The target was ATP synthase subunit delta from Eubacteriales.

Target sequence: MTVTAQNYALVLGELNLDEQQIKAAETLLRENPLLTQVLSDPRVRFAEKEKCLDRIFTPPFSSFMKVLCKHERVYALTEIFEAYQDLCRQKAGTVQAQLLCVEPPSAEQTEKMRAFVKKKFGAVNVELDIAVQPDLLGGFILRCGDCEYDRSVKGKLDKLQQKLTGEVK

Starting minibinder sequence: MERDSERAREYARMQKIARKEMKEIKKELKKAEENGGDEEEIKFLKKMLKVAMVALEIFQIRYNIYKQRLKERRRRRR

All structures and outcomes reported here were predicted computationally rather than measured.

## Variant 1: positions 7 and 50

The binder was edited from R to N at position 7, in its first helix, and from K to L at position 50, in its second. R7 had rested against the similarly charged target R43, and K50 had hydrogen-bonded to the backbone of target R55. This variant was predicted to bind more tightly than the starting design, and both edits were carried forward.

N7 formed a hydrogen bond with target R43, whereas L50 only grazed target R55. Relief of charge repulsion was a plausible cause, although neither edit was tested alone.

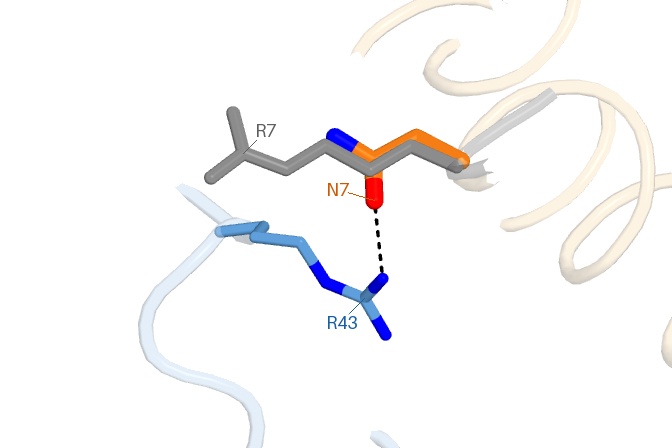
R to N at position 7 beside target R43, with the old side chain in gray, the new one in orange and the target in blue. These views use one predicted model apiece and draw its polar contacts as dashes; some don't hold up in repeat predictions, and the text doesn't count them.

## Variant 2: positions 17, 54 and 62

The edits were I to L at position 17, V to A at position 54 and R to N at position 62. I17 had contacted target L34, and V54 target C52 and R55. R62 had engaged the target's R43 backbone, V44 and, through a salt bridge, E48. The combination was neutral for predicted binding and was not retained.

All three replacements made only marginal contact, while binder L50 settled against target R55. The contacts did not explain why these losses were tolerated.

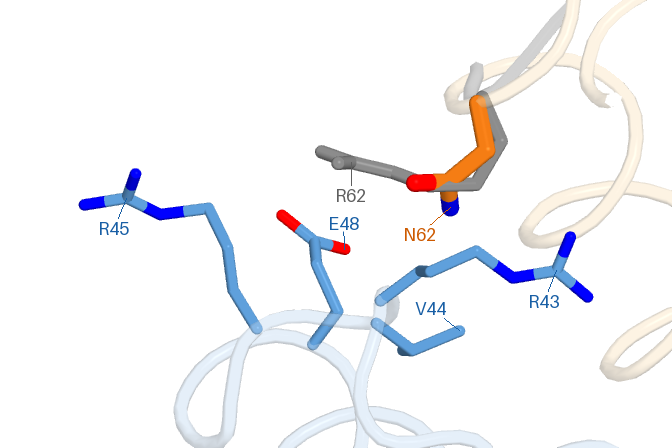
R to N at position 62, with target R43, V44, R45 and E48.

## Variant 3: position 62

A single edit, R to F at position 62, replaced the arginine that bonded to target E48 and the R43 backbone. It compromised predicted affinity relative to the best design so far and was discarded.

F62 still lay against target V44 but made neither polar interaction. Because asparagine had been tolerated without them, albeit alongside other edits, the penalty may have come from placing a bulky nonpolar ring among charged residues.

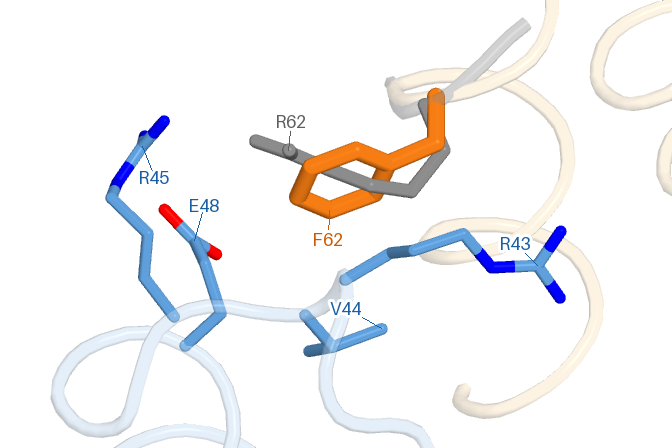
R to F at position 62, with target R43, V44, R45 and E48.

## Variant 4: positions 10, 11 and 57

This variant combined E to T at position 10, Y to R at position 11 and E to Q at position 57. E10 and E57 had formed salt bridges with target R43 and R55, respectively, and Y11 had hydrogen-bonded to D41 and R43 in a target loop. The model expected binding to fall sharply, and the edits were dropped.

The binder could not be placed reliably, so its new contacts were unknown. Removing acidic residues and adding a positive charge probably suited the target's arginines poorly.

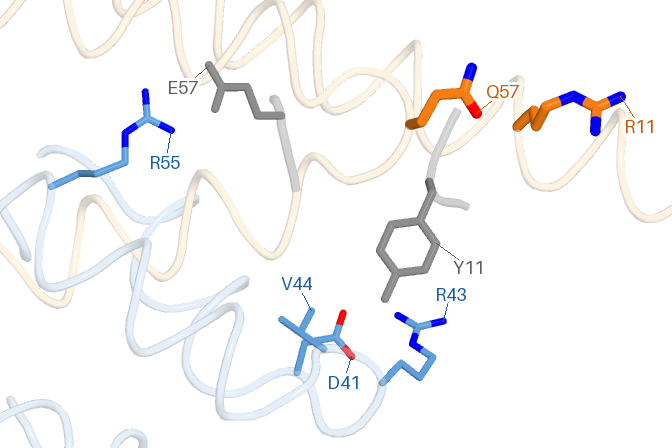
Y to R at position 11 and E to Q at position 57, laid onto the earlier design's pose, with target D41, R43, V44 and R55.

## Variant 5: positions 44, 48 and 59

The second helix received F to N at position 44, M to Q at position 48 and F to Y at position 59. F44 had covered target T27, L28 and E31, M48 had met target N32, and F59 had rested on target L34 and V38. The variant was predicted to bind far less tightly than the best design so far and was set aside.

N44 made no lasting contact, Q48 merely brushed target N32, and Y59 kept target V38 but lost L34, as did binder I17. Reduced nonpolar coverage was the likely cause, though no single edit could be blamed.

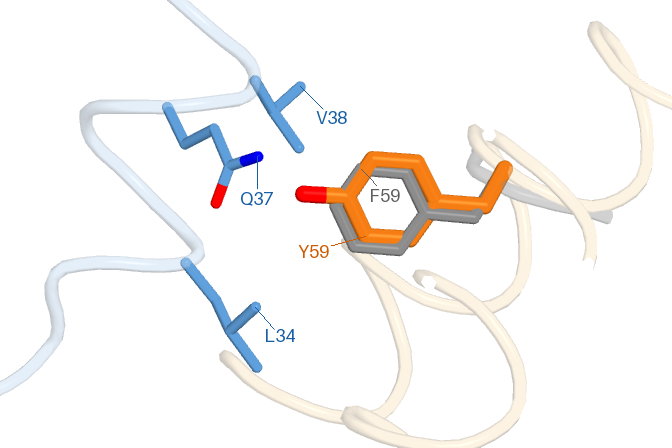
F to Y at position 59, with target L34, Q37 and V38.

## Variant 6: position 11

The edit Y to D at position 11 replaced the tyrosine that leaned on target R43 and hydrogen-bonded to it and to target D41. It amounted to a large downgrade in predicted binding and was rejected.

D11 formed a salt bridge with target R43, but binder E10 lost its own. Binder I58 and F59 also lost their packing against target V38 and L34, respectively. The new charge pair apparently displaced an existing one while sacrificing the ring and its hydroxyl.

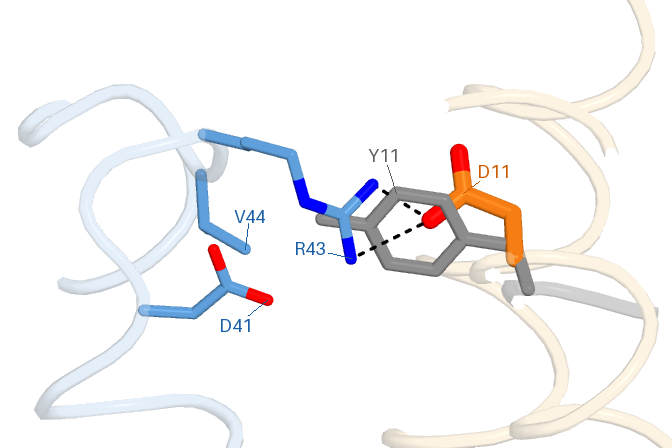
Y to D at position 11, with target D41, R43 and V44.

## Variant 7: positions 10, 11 and 57

The edits were E to W at position 10, Y to W at position 11 and E to N at position 57. The original residues had supplied salt bridges to target R43 and R55 and hydrogen bonds to target D41 and R43. Together the edits severely compromised modelled affinity, and none was kept.

Both tryptophans lay against target R43, and W11 also met target D41, while N57 scarcely reached target R55. Aromatic bulk seemed a poor substitute for polar bonds on this charged surface.

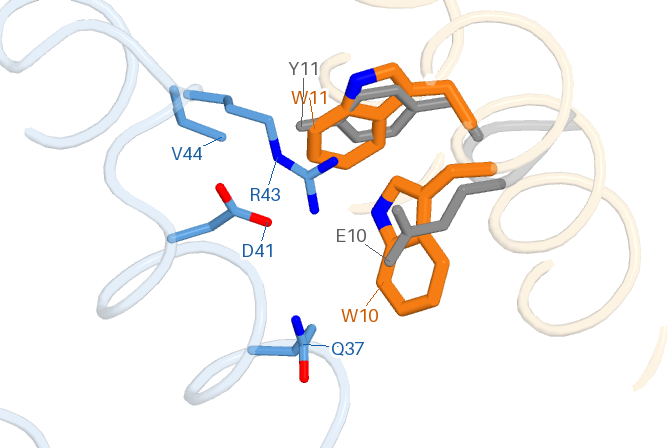
Y to W at position 11 and E to W at position 10, with target Q37, D41, R43 and V44.

## Variant 8: position 44

The edit F to Y at position 44 added a hydroxyl to the ring that covered target T27, L28 and E31. The model expected binding to rise, and this variant became the best design so far.

Y44 preserved the packing against target T27 and L28 and hydrogen-bonded to target E31. Tyrosine probably suited this helical patch because it served both a nonpolar surface and the neighbouring carboxylate.

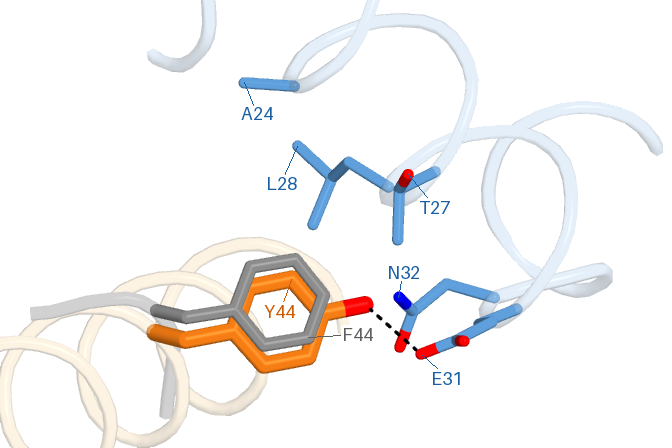
F to Y at position 44, with target A24, T27, L28, E31 and N32.

## Variant 9: position 61

The edit I to K at position 61 altered a second-helix residue that had only grazed target E48. The variant was predicted to bind about as tightly as the best design so far and was not adopted.

K61 lay against target E48 and formed a salt bridge with it, while binder K47 lost its packing against target I56. Exposed salt bridges often yield little, since both partners must shed water, and that may have applied here.

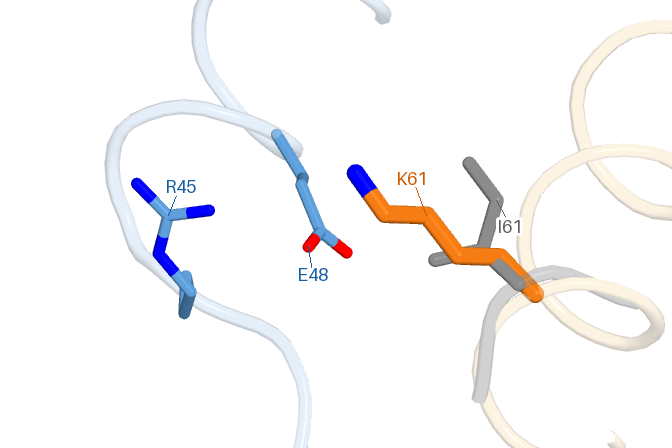
I to K at position 61, with target R45 and E48.

## Variant 10: positions 16, 47 and 54

This variant carried K to R at position 16, K to L at position 47 and V to T at position 54. K16 had lacked a stable partner, K47 had contacted target L28 and I56, including the latter's backbone, and V54 had met target C52 and R55. The set was neutral for computed binding and was not kept.

R16 stayed unengaged and L47 retained only target L28. T54 kept valine's contacts and added a hydrogen bond to target R55, while binder Y44 lost target T27. Small gains and losses may have cancelled.

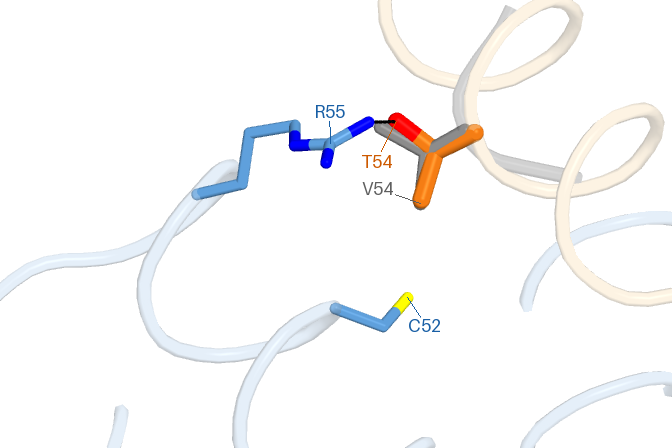
V to T at position 54, with target C52 and R55.

## Variant 11: positions 18, 44 and 57

The edits were A to M at position 18, Y to F at position 44 and E to G at position 57. A18 had brushed target L34, Y44 had covered target T27 and L28 and bonded to E31, and E57 had paired with target R55. The combination greatly reduced predicted affinity and was discarded.

M18 packed against target L34, but F44 lacked the hydrogen bond and G57 had no stable contact. Besides reversing an earlier gain, the variant removed a salt bridge and introduced glycine, which tends to destabilize helices; each may have contributed.

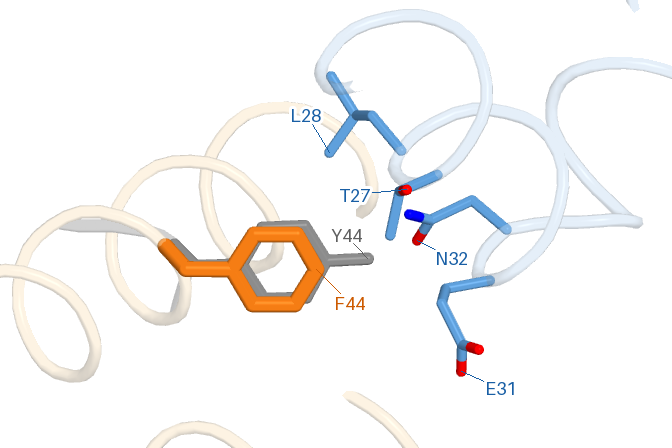
Y to F at position 44, with target T27, L28, E31 and N32.

## Variant 12: positions 24, 48 and 54

This variant combined E to R at position 24, M to Q at position 48 and V to T at position 54. E24, in the first helix, had made no lasting contact, M48 had touched target N32, and V54 had rested on target C52 and R55. Binding was expected to rise, and all three edits entered the best design so far.

R24 remained unengaged, while Q48 and T54 kept their predecessors' packing and added hydrogen bonds to target N32 and R55, respectively. These bonds plausibly helped, but both edits had appeared in earlier combinations that brought no gain, so the credit could not be assigned.

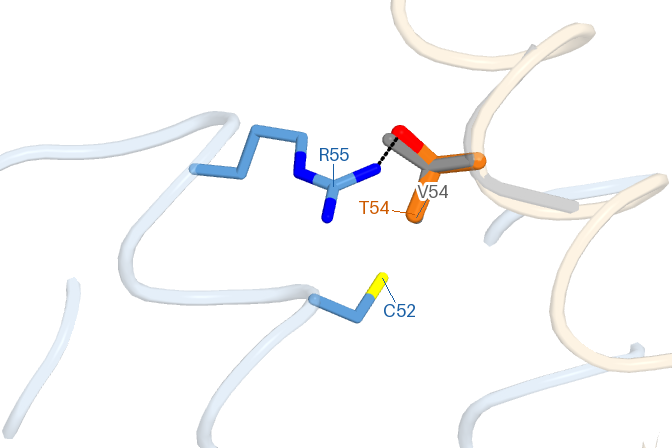
V to T at position 54, with target C52 and R55.

## Variant 13: positions 14, 54 and 73

The edits were M to F at position 14, T to I at position 54 and R to E at position 73. M14 had skimmed target Q37 and R43, T54 had contacted target C52 and bonded to R55, and R73 had no regular partner. Predicted binding was about as tight as for the best design so far, which stayed unchanged.

F14 remained marginal and E73 unengaged. I54 exchanged the hydrogen bond for packing against target I56, which suggested that this site accepted either chemistry.

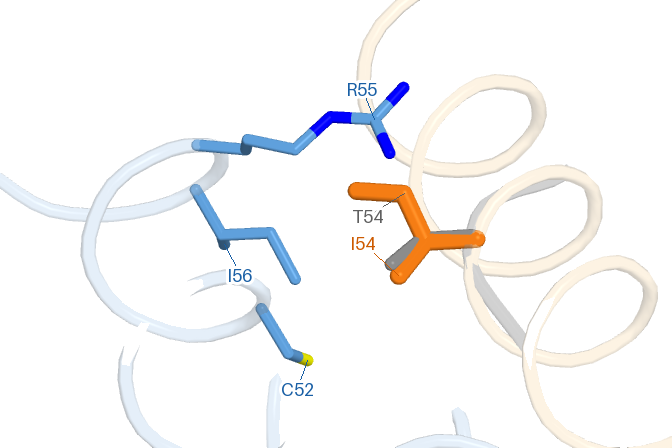
T to I at position 54, with target C52, R55 and I56.

## Variant 14: positions 45 and 67

The edits L to I at position 45 and K to Q at position 67 affected second-helix residues with no persistent target contact. They were neutral for modelled binding and were not retained. Neither new side chain engaged the target, which probably accounted for the result.

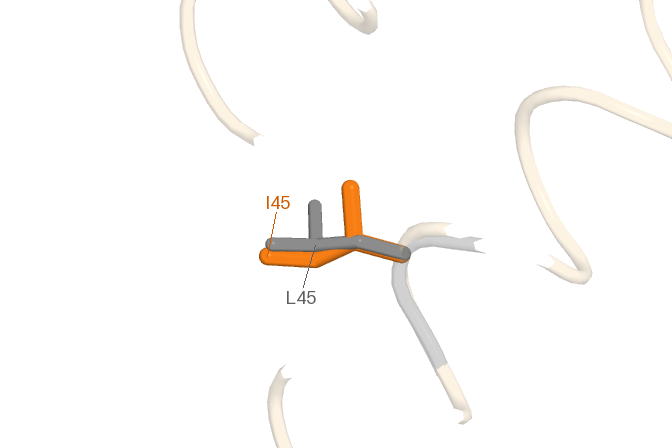
L to I at position 45, with no target residue near enough to be drawn.

## Variant 15: position 17

The edit I to M at position 17 replaced a first-helix residue that by then only grazed target L34. It left predicted affinity essentially unchanged and was not carried forward.

M17 made no stable contact; elsewhere, binder F59 gained target Q37 and binder L50 lost target I56. Position 17 appeared to be peripheral.

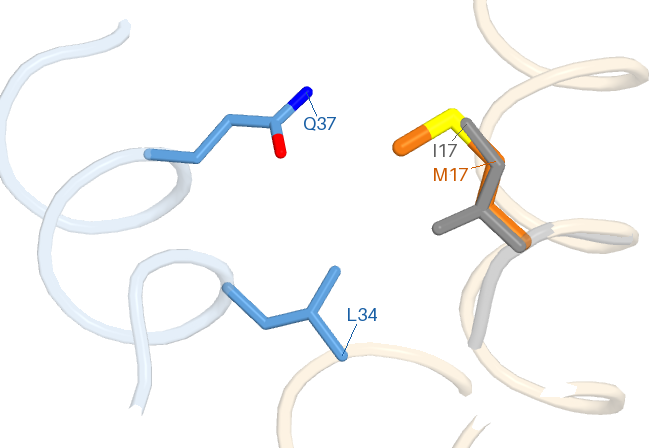
I to M at position 17, with target L34 and Q37.

## Variant 16: position 47

The edit K to L at position 47 was now made alone. K47 had lain against target L28 and hydrogen-bonded to the backbone of target I56. The model expected binding to hold, and lysine stayed in place.

L47 kept the contact with target L28 without the hydrogen bond, implying that this bond contributed little.

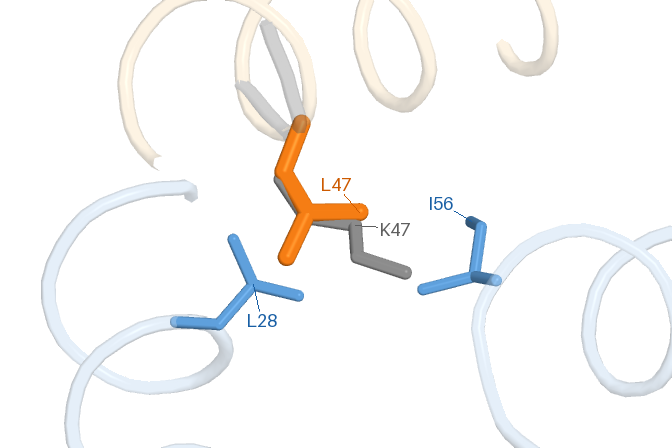
K to L at position 47, with target L28 and I56.

## Variant 17: positions 14, 18 and 62

The edits were M to Y at position 14, A to M at position 18 and R to Q at position 62. M14 had lightly touched target Q37 and R43, and A18 target L34, while R62 had engaged the target's R43 backbone, V44, R45 and E48. The variant was predicted to bind less tightly than the best design so far and was dropped.

Y14 hydrogen-bonded to target Q37 and M18 packed against target L34. Q62 kept the backbone bond and target V44 but lost R45 and the E48 salt bridge, and binder Y44 lost target T27 and N32. The losses may have outweighed the gains, although the earlier tolerance of asparagine at position 62 argued against blaming the salt bridge alone.

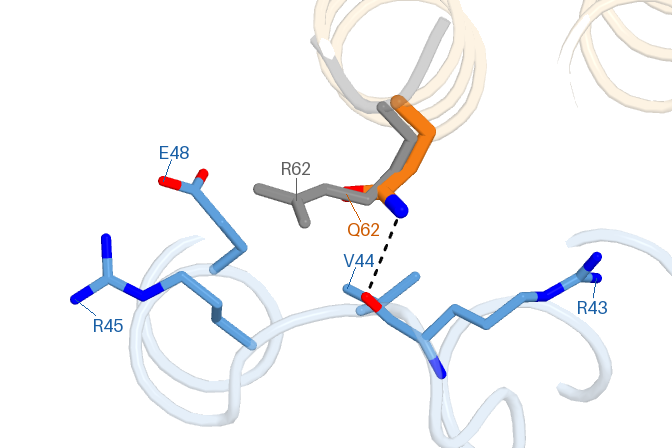
R to Q at position 62, with target R43, V44, R45 and E48.

## Variant 18: position 47

The edit K to N at position 47 shortened the side chain that reached target L28 and the I56 backbone. It was neutral for predicted binding and was not adopted.

N47 still met target L28 but lacked the backbone bond. As with leucine, the result suggested that lysine's charge and reach were dispensable.

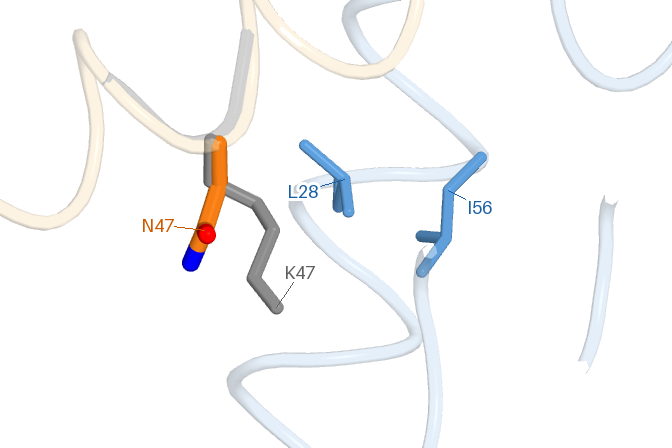
K to N at position 47, with target L28 and I56.

## What the predictions favored

The best design overall was variant 12, which differed from the start in carrying N7, R24, Y44, Q48, L50 and T54. It was predicted to bind far better than the starting design, with a confidently modelled interface.

Final sequence: MERDSENAREYARMQKIARKEMKRIKKELKKAEENGGDEEEIKYLKKQLLVAMTALEIFQIRYNIYKQRLKERRRRRR

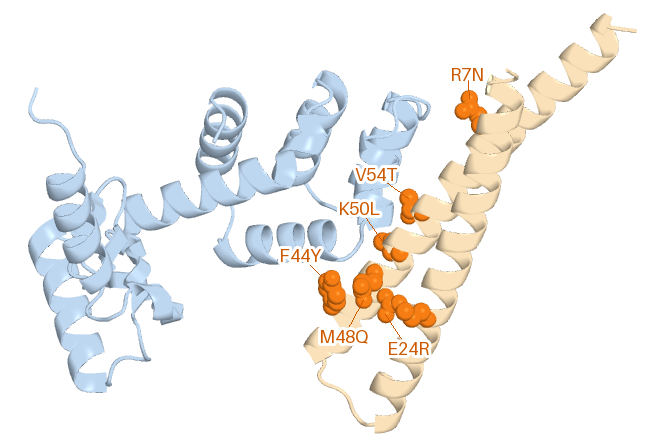
The final complex, with the target in pale blue, the binder in pale orange and side chains that differ from the start as orange spheres.

The predictions favored a binder with a nonpolar centre and matched polar groups around it. At the centre, binder V51 met target L28, L35 and I56, while I58 and F59 together covered target L34, V38, V44 and C52. Their importance was inferred from contacts, since none was edited alone.

Around target D41 and R43, the favored binder residues were a neutral amide at position 7, an acid at position 10 and, most clearly, tyrosine at position 11. Glutamate at position 57 complemented target R55, and every variant lacking it fared far worse, although each carried other edits. Arginine at position 62 paired with target E48, and no variant that replaced it did better.

Side chains that added a hydrogen bond while preserving packing were also favored: tyrosine at position 44 on direct evidence, and glutamine at 48 and threonine at 54 as part of a group. Positions 17, 47, 54 and 61 tolerated some change. The predictions argued against positive charge at positions 7 and 11 near target R43, aspartate at position 11, phenylalanine at position 62, trading polar bonds for aromatic bulk, and uncovering the nonpolar surface around target L28 and L34.